A tyrosine on one strand of the target, a bovid galectin, offers a binder both an aromatic ring to lean against and polar atoms for hydrogen bonds. Nearby are a loop running histidine, arginine, valine, proline and a separate stretch bearing a proline and glutamates. The designs below explored this site with a 126-residue nanobody. Every statement about binding rests on a predicted assessment of the interface, so structures and outcomes alike were computed rather than measured.

Target sequence: MGIIKSPPRARPVPFTGMIEGGLQDGHKITVMGRVLSTGESRFSVNFQMDHTDHEIAFHFNPRFEEGRYVVCNTKQLGKWGPEERKMQMPFQKGSLFEICFEVESSAFKVMVNKNIFLYYVHRVPFYQLNAISVKGGVHLSYISFQI

Starting nanobody: QVQLVESGGGLVQAGDSLRLSCAASGRTSSTLLIAWFRQAPGKEREFVAAILLKHDQTYYADSVRGRFTISKDNAKNTVNLRMNSLKSEDTAIYYCAALRPRYGGNPFYAEEYDYWGQGTQVTVSS

Co-folded model of the target and the binder:
């Protein structure tokens, strides 16, 4: 039985929220927001253990620098692993977005604005992940959880 | 179990192209990823390319990006590596490897892979 949580109000960034009961197979996590028009040229959504950024299972990191791409990676014991880069940018500065992260047994399925964007094969067990964080150049409207 | 057999290796000149094939047999329906690794003399196996079979999502080492293409052929049940613009540093034994579904494991690390072929030699002369 999954836990459905909705944010009660706009959330300041950087934001860290707890995933009650940990991440489970079949969870769908929806992040709604807007990319800021100015300021930081990157944002990230992170599935992690606790409030520390020492253990990040899935770092999802759009970068609006020259080239405009999305980086995915895992941080273990404070060290980043090899990057996965996708040279497509489904986000636009100033625009609203919806990201849906669906937990599958072998990978995260990531949809952006209702289109499949990428799959991220789990590098660490997802059942230990109890927090989601959002950082960088976005306004965060809400995060919801669904089974 | 899964059995993997590589083919297509050989001796070529720099600038040439080659196509390697990885034929998979046995209980292949649950394979998550098929990857190519390579090993030059005196070096450890290094990641070359991988394909997420269900979704056709591909991965490449920086050293081969833009020159190599991994693809699958469902009719022949093979995973192919087309290697263009070959260089002498591409000389190695190329191995096909298969990863079963699991909760974790880094697909870029050879020790994570469950099944391996015997390898096919690629030699690029100048």
């Amino acid at each position: 039985m999954g836990i459905i949580k909705s944010p009660p109000r706009a959330r300041p960034v950087p934001f860290t929220g707890m995933i009650e009961g940990g991440l489970q197979d079949g969870h769908k996590i929806t992040v709604m927001g807007r990319v800021l028009s100015t300021g930081e040229s990157r944002f990230s959504v992170n599935f992690q253990m606790d409030h520390t950024d020492h253990e990040i299972a899935f770092h999802f990191n759009p970068r609006f620098e020259e080239g405009r791409y999305v980086v995915c990676n895992t941080k273990q014991l404070g060290k980043w692993g090899p990057e996965e880069r996708k040279m497509q940018m489904p986000f636009q500065k100033g625009s609203l977005f919806e990201i849906c992260f669906e937990v599958e047994s072998s990978a995260f399925k990531v949809m952006v604005n209702k289109n499949i964007f990428l799959y991220y094969v789990h590098r660490v067990p997802f059942y230990q992940l109890n927090a989601i964080s959002v950082k960088g150049g976005v306004h965060l409207s809400y995060i919801s959880f669904q089974i | 179990q899964v059995q993997l057999v590589e083919s297509g290796g050989g001796l070529v000149q720099a600038g040439d192209s080659l196509r390697l094939s990885c034929a998979a047999s046995g209980r292949t329906s649950s394979t998550l990823l098929i990857a190519w690794f390579r090993q030059a003399p005196g070096k450890e196996r290094e990641f070359v390319a991988a394909i997420l079979l269900k979704h056709d999502q591909t991965y490449y080492a920086d050293s081969v990006r833009g020159r190599f293409t991994i693809s699958k052929d469902n009719a022949k049940n093979t995973v192919n590596l087309r290697m263009n613009s070959l260089k002498s540093e591409d000389t190695a034994i190329y191995y096909c490897a298969a990863l079963r579904p699991r909760y974790g494991g880094n697909p870029f690390y050879a020790e994570e892979y469950d099944y391996w072929g015997q390898g096919t030699q690629v030699t690029v002369s100048s």

Residues are numbered sequentially along each chain, not by an antibody scheme. At the start, the nanobody's CDR2 loop gathered Leu52, His55 and Gln57 around target Tyr119, while its Tyr59 met target Glu84. In CDR1, Leu32 rested against target Ser106 and Val121. CDR3 reached target Pro82, Glu84, Arg123 and Phe126. Each design was built on the current lead, initially this starting nanobody, and compared with it.

## Design 1: position 105

Mutating glycine 105 to alanine in CDR3 was predicted to weaken binding. The glycine had formed a backbone-to-backbone hydrogen bond with target Arg123, whereas the alanine only grazed His122 and Arg123. Binder Leu52 also lost its contact with target Tyr119. In this setting, the added methyl group may have kept the loop from the shape that the hydrogen bond required. The starting nanobody remained the lead.

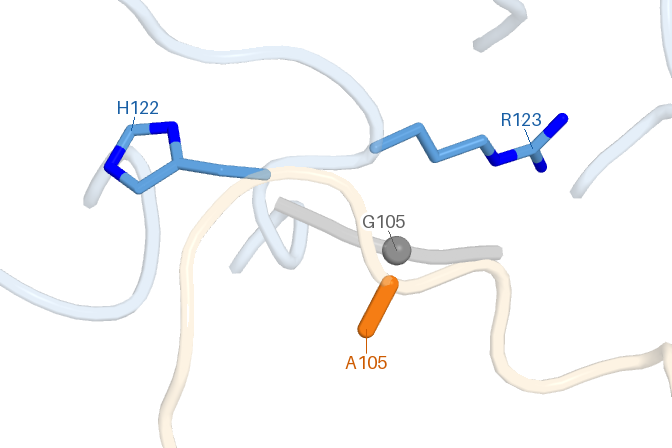
Glycine 105 to alanine near target His122 and Arg123, with the old side chain in gray, the new one in orange and target residues in blue. Each close-up shows one of several predicted models, with close polar atoms joined by dashes; the description keeps to bonds found in a majority of the models.

## Design 2: positions 52, 57, 104 and 108

This design combined leucine 52 to tyrosine and glutamine 57 to valine in CDR2 with glycine 104 to valine and phenylalanine 108 to arginine in CDR3. Computed binding went down sharply, and the nanobody could not be placed reliably on the target.

In the lead, Leu52 and Gln57 both engaged target Tyr119, Gly104 skimmed His122, Arg123 and Val124, and Phe108 lay against Pro82 and Glu84. Changing size or charge at so many contact points could have disrupted the fit in several ways, and no single mutation can be blamed. None was kept.

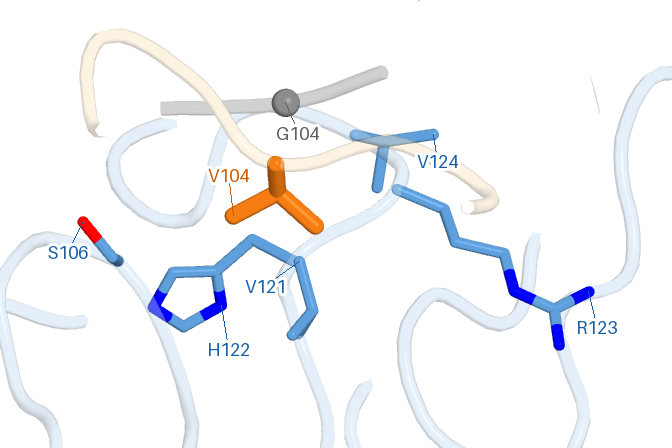
Glycine 104 to valine, laid onto the earlier design's pose, with target Ser106, Val121, His122, Arg123 and Val124.

## Design 3: position 104

With glycine 104 to alanine, predicted affinity increased. Where the glycine had only brushed the target loop, the alanine settled against Val124 and Pro125. A methyl group suits those nonpolar neighbors and probably filled a small gap beside them. The gain came even though binder Gly105 lost its backbone hydrogen bond with target Arg123. This design became the current lead.

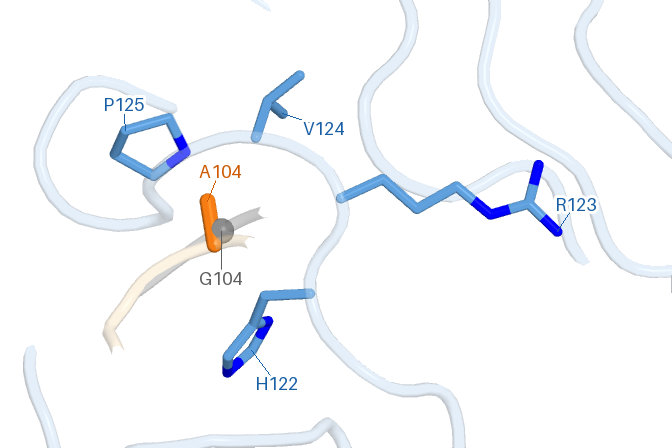
Glycine 104 to alanine beside target His122, Arg123, Val124 and Pro125.

## Design 4: position 31

Changing threonine 31 to isoleucine in CDR1 left computed binding about the same. Neither residue made lasting contact with the target, so the more hydrophobic side chain apparently had nothing to bury itself against. The lead kept Thr31.

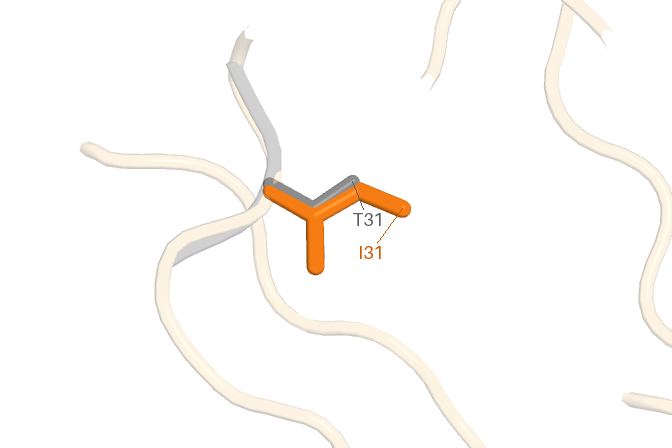
Threonine 31 to isoleucine, with no target residue close enough to be drawn.

## Design 5: position 102

The charge reversal arginine 102 to glutamate, in CDR3, came out behind in the prediction. The arginine had made glancing contact with target Ser105 and Ser106, and the glutamate had no consistent partner. So light a contact explains little, though a longer reach or a positive charge may have helped here. Arg102 stayed.

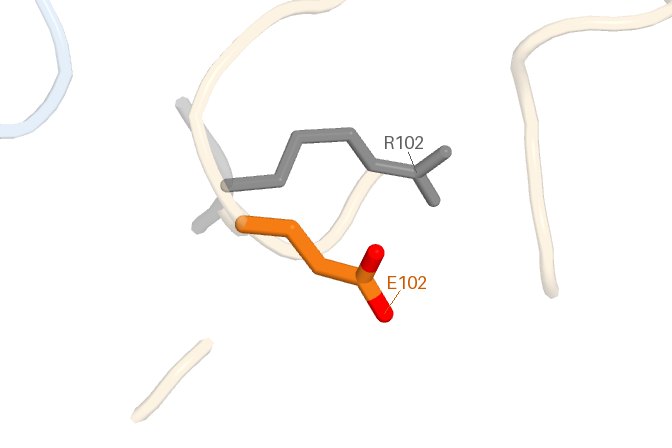
Arginine 102 to glutamate, with no target residue near enough to appear.

## Design 6: position 105

Glycine 105 to alanine was tried again, now next to Ala104, and computed binding went up. In the current lead, the backbone of Gly105 was hydrogen-bonded to that of target His122 rather than Arg123. The alanine preserved this bond, and binder Ala104 gained contact with target Arg123.

The same mutation had cost a hydrogen bond in design 1. A plausible reading is that Ala104 had shifted the loop into a shape that could accept a second alanine, which then steadied it because alanine allows fewer backbone conformations than glycine. A mutation's effect can thus depend on its neighbor. The design with both alanines became the current lead.

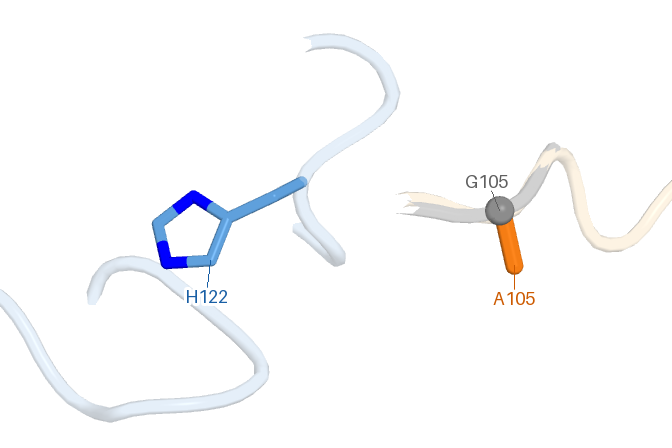
Glycine 105 to alanine beside target His122.

## Design 7: position 102

Predicted affinity was essentially unchanged by arginine 102 to lysine. Like the arginine, the lysine lightly touched target Ser105 and Ser106, and binder Leu52 picked up contact with target Tyr119. Taken with design 5, this suggests that a long, positive side chain suited the position, whichever of the two supplied it. The lead retained arginine.

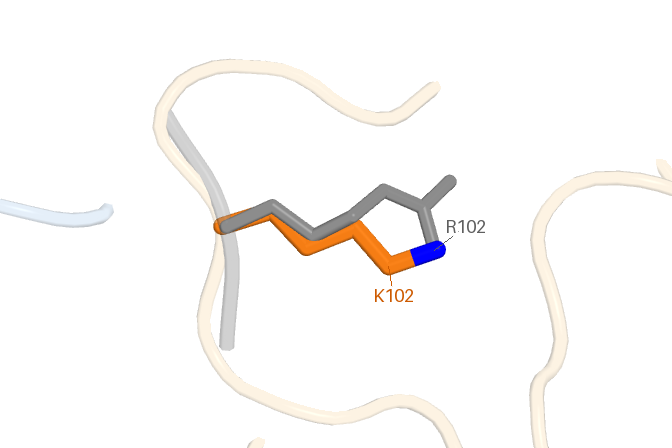
Arginine 102 to lysine, with no target residue within drawing range.

## Design 8: position 106

Replacing asparagine 106 with lysine in CDR3 was predicted to weaken binding. The asparagine had nestled against target Arg123, but the lysine made only marginal contact with that residue and Gln76. Binder Ala104 lost its hold on Arg123 too. Placing a positive charge beside an arginine may have pushed this part of the loop away. New contacts from binder Leu52 to target Tyr119 and from binder Tyr103 to target Phe126 did not compensate, and Asn106 was kept.

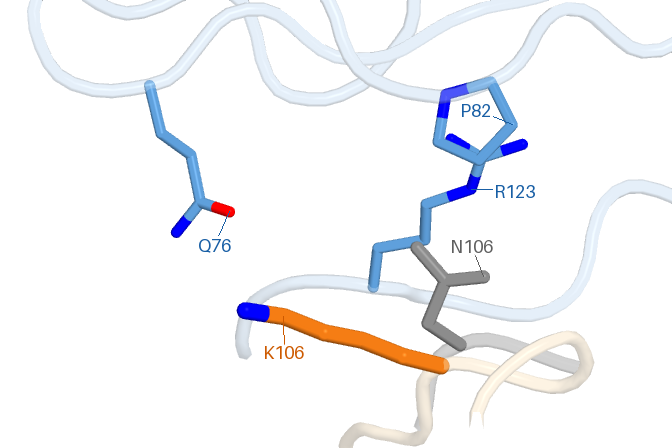
Asparagine 106 to lysine, shown with target Gln76, Pro82 and Arg123.

## Design 9: position 57

When glutamine 57 was mutated to threonine in CDR2, predicted affinity decreased steeply. Both residues hydrogen-bonded to the backbone of target Tyr119, but only the longer glutamine also lay snugly against that tyrosine. Binder Leu52 gained contact with Tyr119, without rescuing the design. The hydrogen bond alone was evidently not enough, and glutamine's value probably lay in making it while also covering surface. The lead was unchanged.

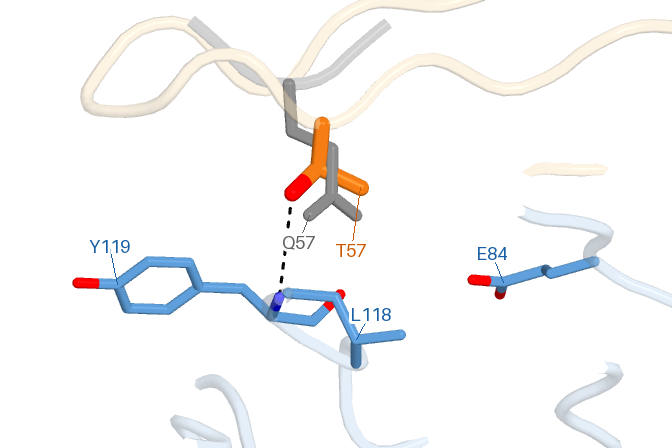
Glutamine 57 to threonine near target Glu84, Leu118 and Tyr119.

## Design 10: position 107

Computed binding went down with proline 107 to phenylalanine in CDR3. The proline had rested against target Val121, and the phenylalanine kept that contact while reaching Glu84. Elsewhere, binder Leu52, Gln57 and Phe108 gained contacts with target Tyr119, Leu118 and Arg123, respectively. These additions do not explain the decline. One possibility is that proline's ring, which restricts the backbone, had been holding CDR3 in a useful shape. Pro107 stayed.

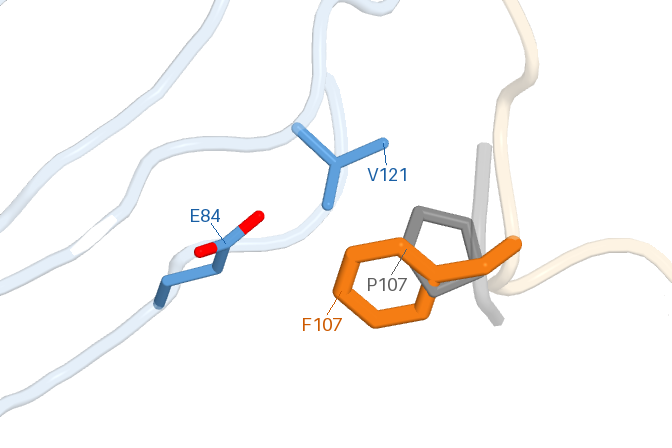
Proline 107 to phenylalanine beside target Glu84 and Val121.

## Design 11: position 108

The next mutation, phenylalanine 108 to methionine in CDR3, came out behind in the prediction. Both side chains contacted target Pro82 and Glu84, and binder Leu52 and Gln57 added contacts with target Tyr119 and Leu118, so no lost partner accounts for the result. Aromatic rings often stack well against proline, and a flexible methionine may have covered that surface less effectively. The lead kept Phe108.

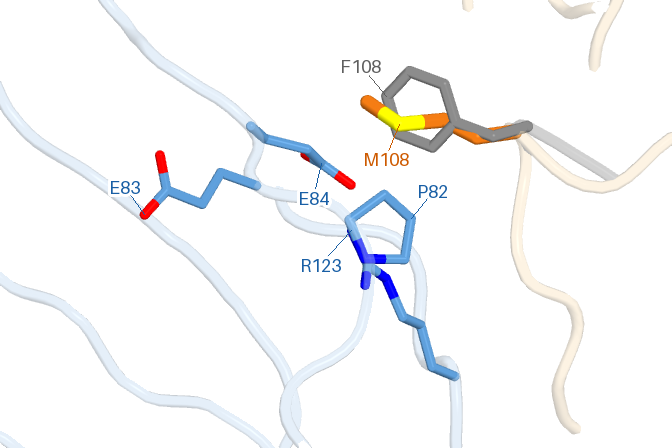
Phenylalanine 108 to methionine, with target Pro82, Glu83, Glu84 and Arg123.

## Design 12: position 32

Predicted affinity decreased on changing leucine 32 to phenylalanine in CDR1. In the current lead the leucine sat against target Ser106. The phenylalanine touched both Ser106 and Val121, and binder Arg102 gained a hydrogen bond to Ser106 involving the backbone. Again, the contacts alone do not explain the loss, though the rigid ring may have fitted the space awkwardly. Leu32 was retained.

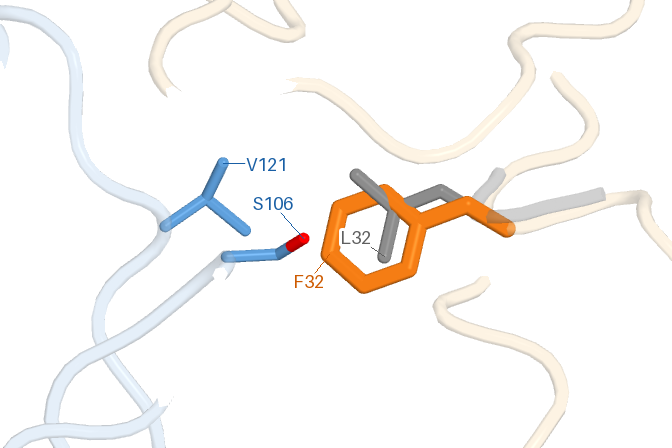
Leucine 32 to phenylalanine next to target Ser106 and Val121.

## Design 13: position 112

Glutamate 112 to aspartate, in CDR3, made no appreciable difference to computed binding. The mutation shortened the side chain while preserving its charge, and neither version held a steady contact with the target. Binder Ala104 lost its contact with target Arg123, at no evident cost. The current lead stood.

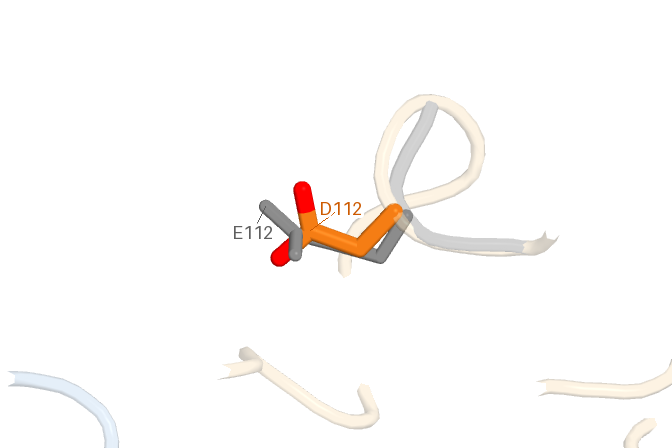
Glutamate 112 to aspartate, with no target residue close enough to show.

## Design 14: positions 34, 59, 103 and 112

Here isoleucine 34 to methionine in CDR1 and tyrosine 59 to leucine in CDR2 accompanied tyrosine 103 to lysine and glutamate 112 to aspartate in CDR3. Together they were predicted to strengthen binding.

Positions 34 and 112 had no stable target contact before or after, and Leu59 took over the tyrosine's contact with target Glu84. Tyr103 had skimmed target Ser105, His122, Val124, Pro125 and Phe126, and Lys103 was similarly loose against His122, Val124, Pro125 and Tyr127. Meanwhile, binder Leu32 gained contact with target Val121, Leu52 with Tyr119, and Gln57 with Leu118.

The nanobody may have seated more closely along that strand, although such contacts had also appeared in designs that fell behind. Aspartate 112 had been neutral alone, and the other mutations were never separated, so none can take the credit. All four passed into the new lead.

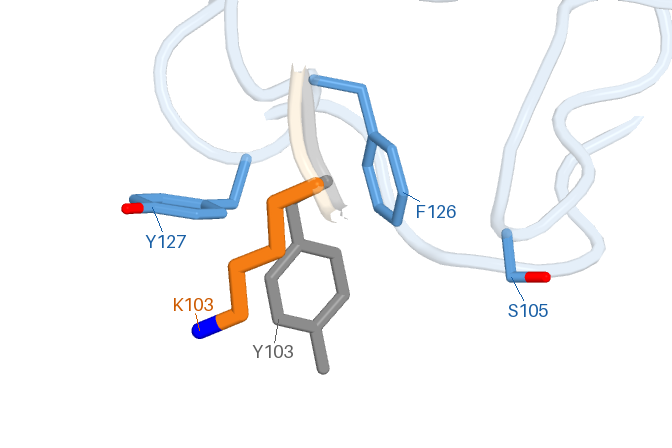
Tyrosine 103 to lysine, shown with target Ser105, Phe126 and Tyr127.

## Design 15: position 33

With leucine 33 to asparagine in CDR1, computed binding went down dramatically, and no trustworthy arrangement of the complex emerged. The leucine had only grazed target Val121, which seems too little to explain so large an effect. It may instead have supported the nanobody's own loops through hydrophobic contacts that a polar asparagine could not provide. The mutation was dropped.

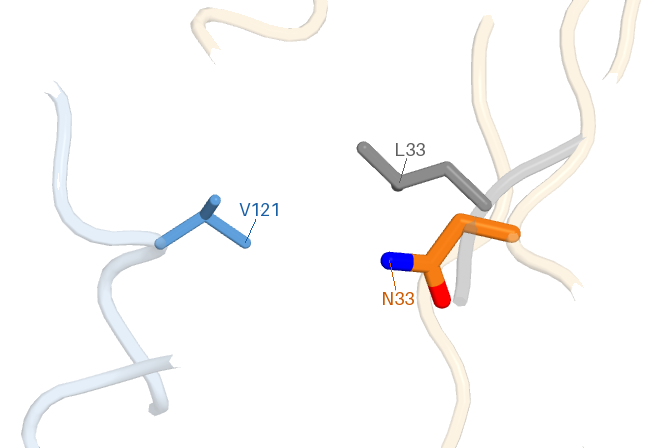
Leucine 33 to asparagine, laid onto the earlier design's pose, near target Val121.

## The resulting nanobody

Design 14 was the best overall, finishing far ahead of the start in the prediction, with a confidently modelled interface. It carried Met34, Leu59, Lys103, Ala104, Ala105 and Asp112.

Final nanobody: QVQLVESGGGLVQAGDSLRLSCAASGRTSSTLLMAWFRQAPGKEREFVAAILLKHDQTLYADSVRGRFTISKDNAKNTVNLRMNSLKSEDTAIYYCAALRPRKAANPFYAEDYDYWGQGTQVTVSS

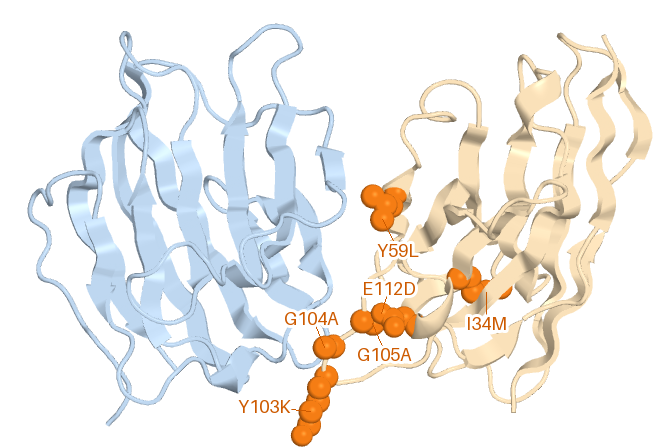
The whole final complex, with the target in pale blue, the binder in pale orange and side chains that differ from the start as orange spheres.

At target Tyr119, the predictions favored a binder glutamine at 57, long enough to lie against Leu118 and Tyr119 while bonding to the tyrosine's backbone. Binder Leu52 and the hydrogen-bonding His55 completed that cluster, though neither was tested alone. Along the target loop from His122 to Pro125, they favored small alanines at binder positions 104 and 105, the second only once the first was present, and a neutral asparagine at 106 beside Arg123. At the target's Pro82 to Glu84 stretch, they preferred an aromatic ring at binder position 108, with Tyr109 and Leu59 alongside. Near target Ser106 and Val121, they favored keeping the binder's leucines at 32 and 33, its proline at 107 and a positive residue at 102.

The predictions argued most strongly against shortening binder Gln57 to threonine or making Leu33 polar. They also disfavored lysine at 106, glutamate at 102, methionine at 108, and phenylalanine at 32 or 107, where extra contacts came with weaker computed binding.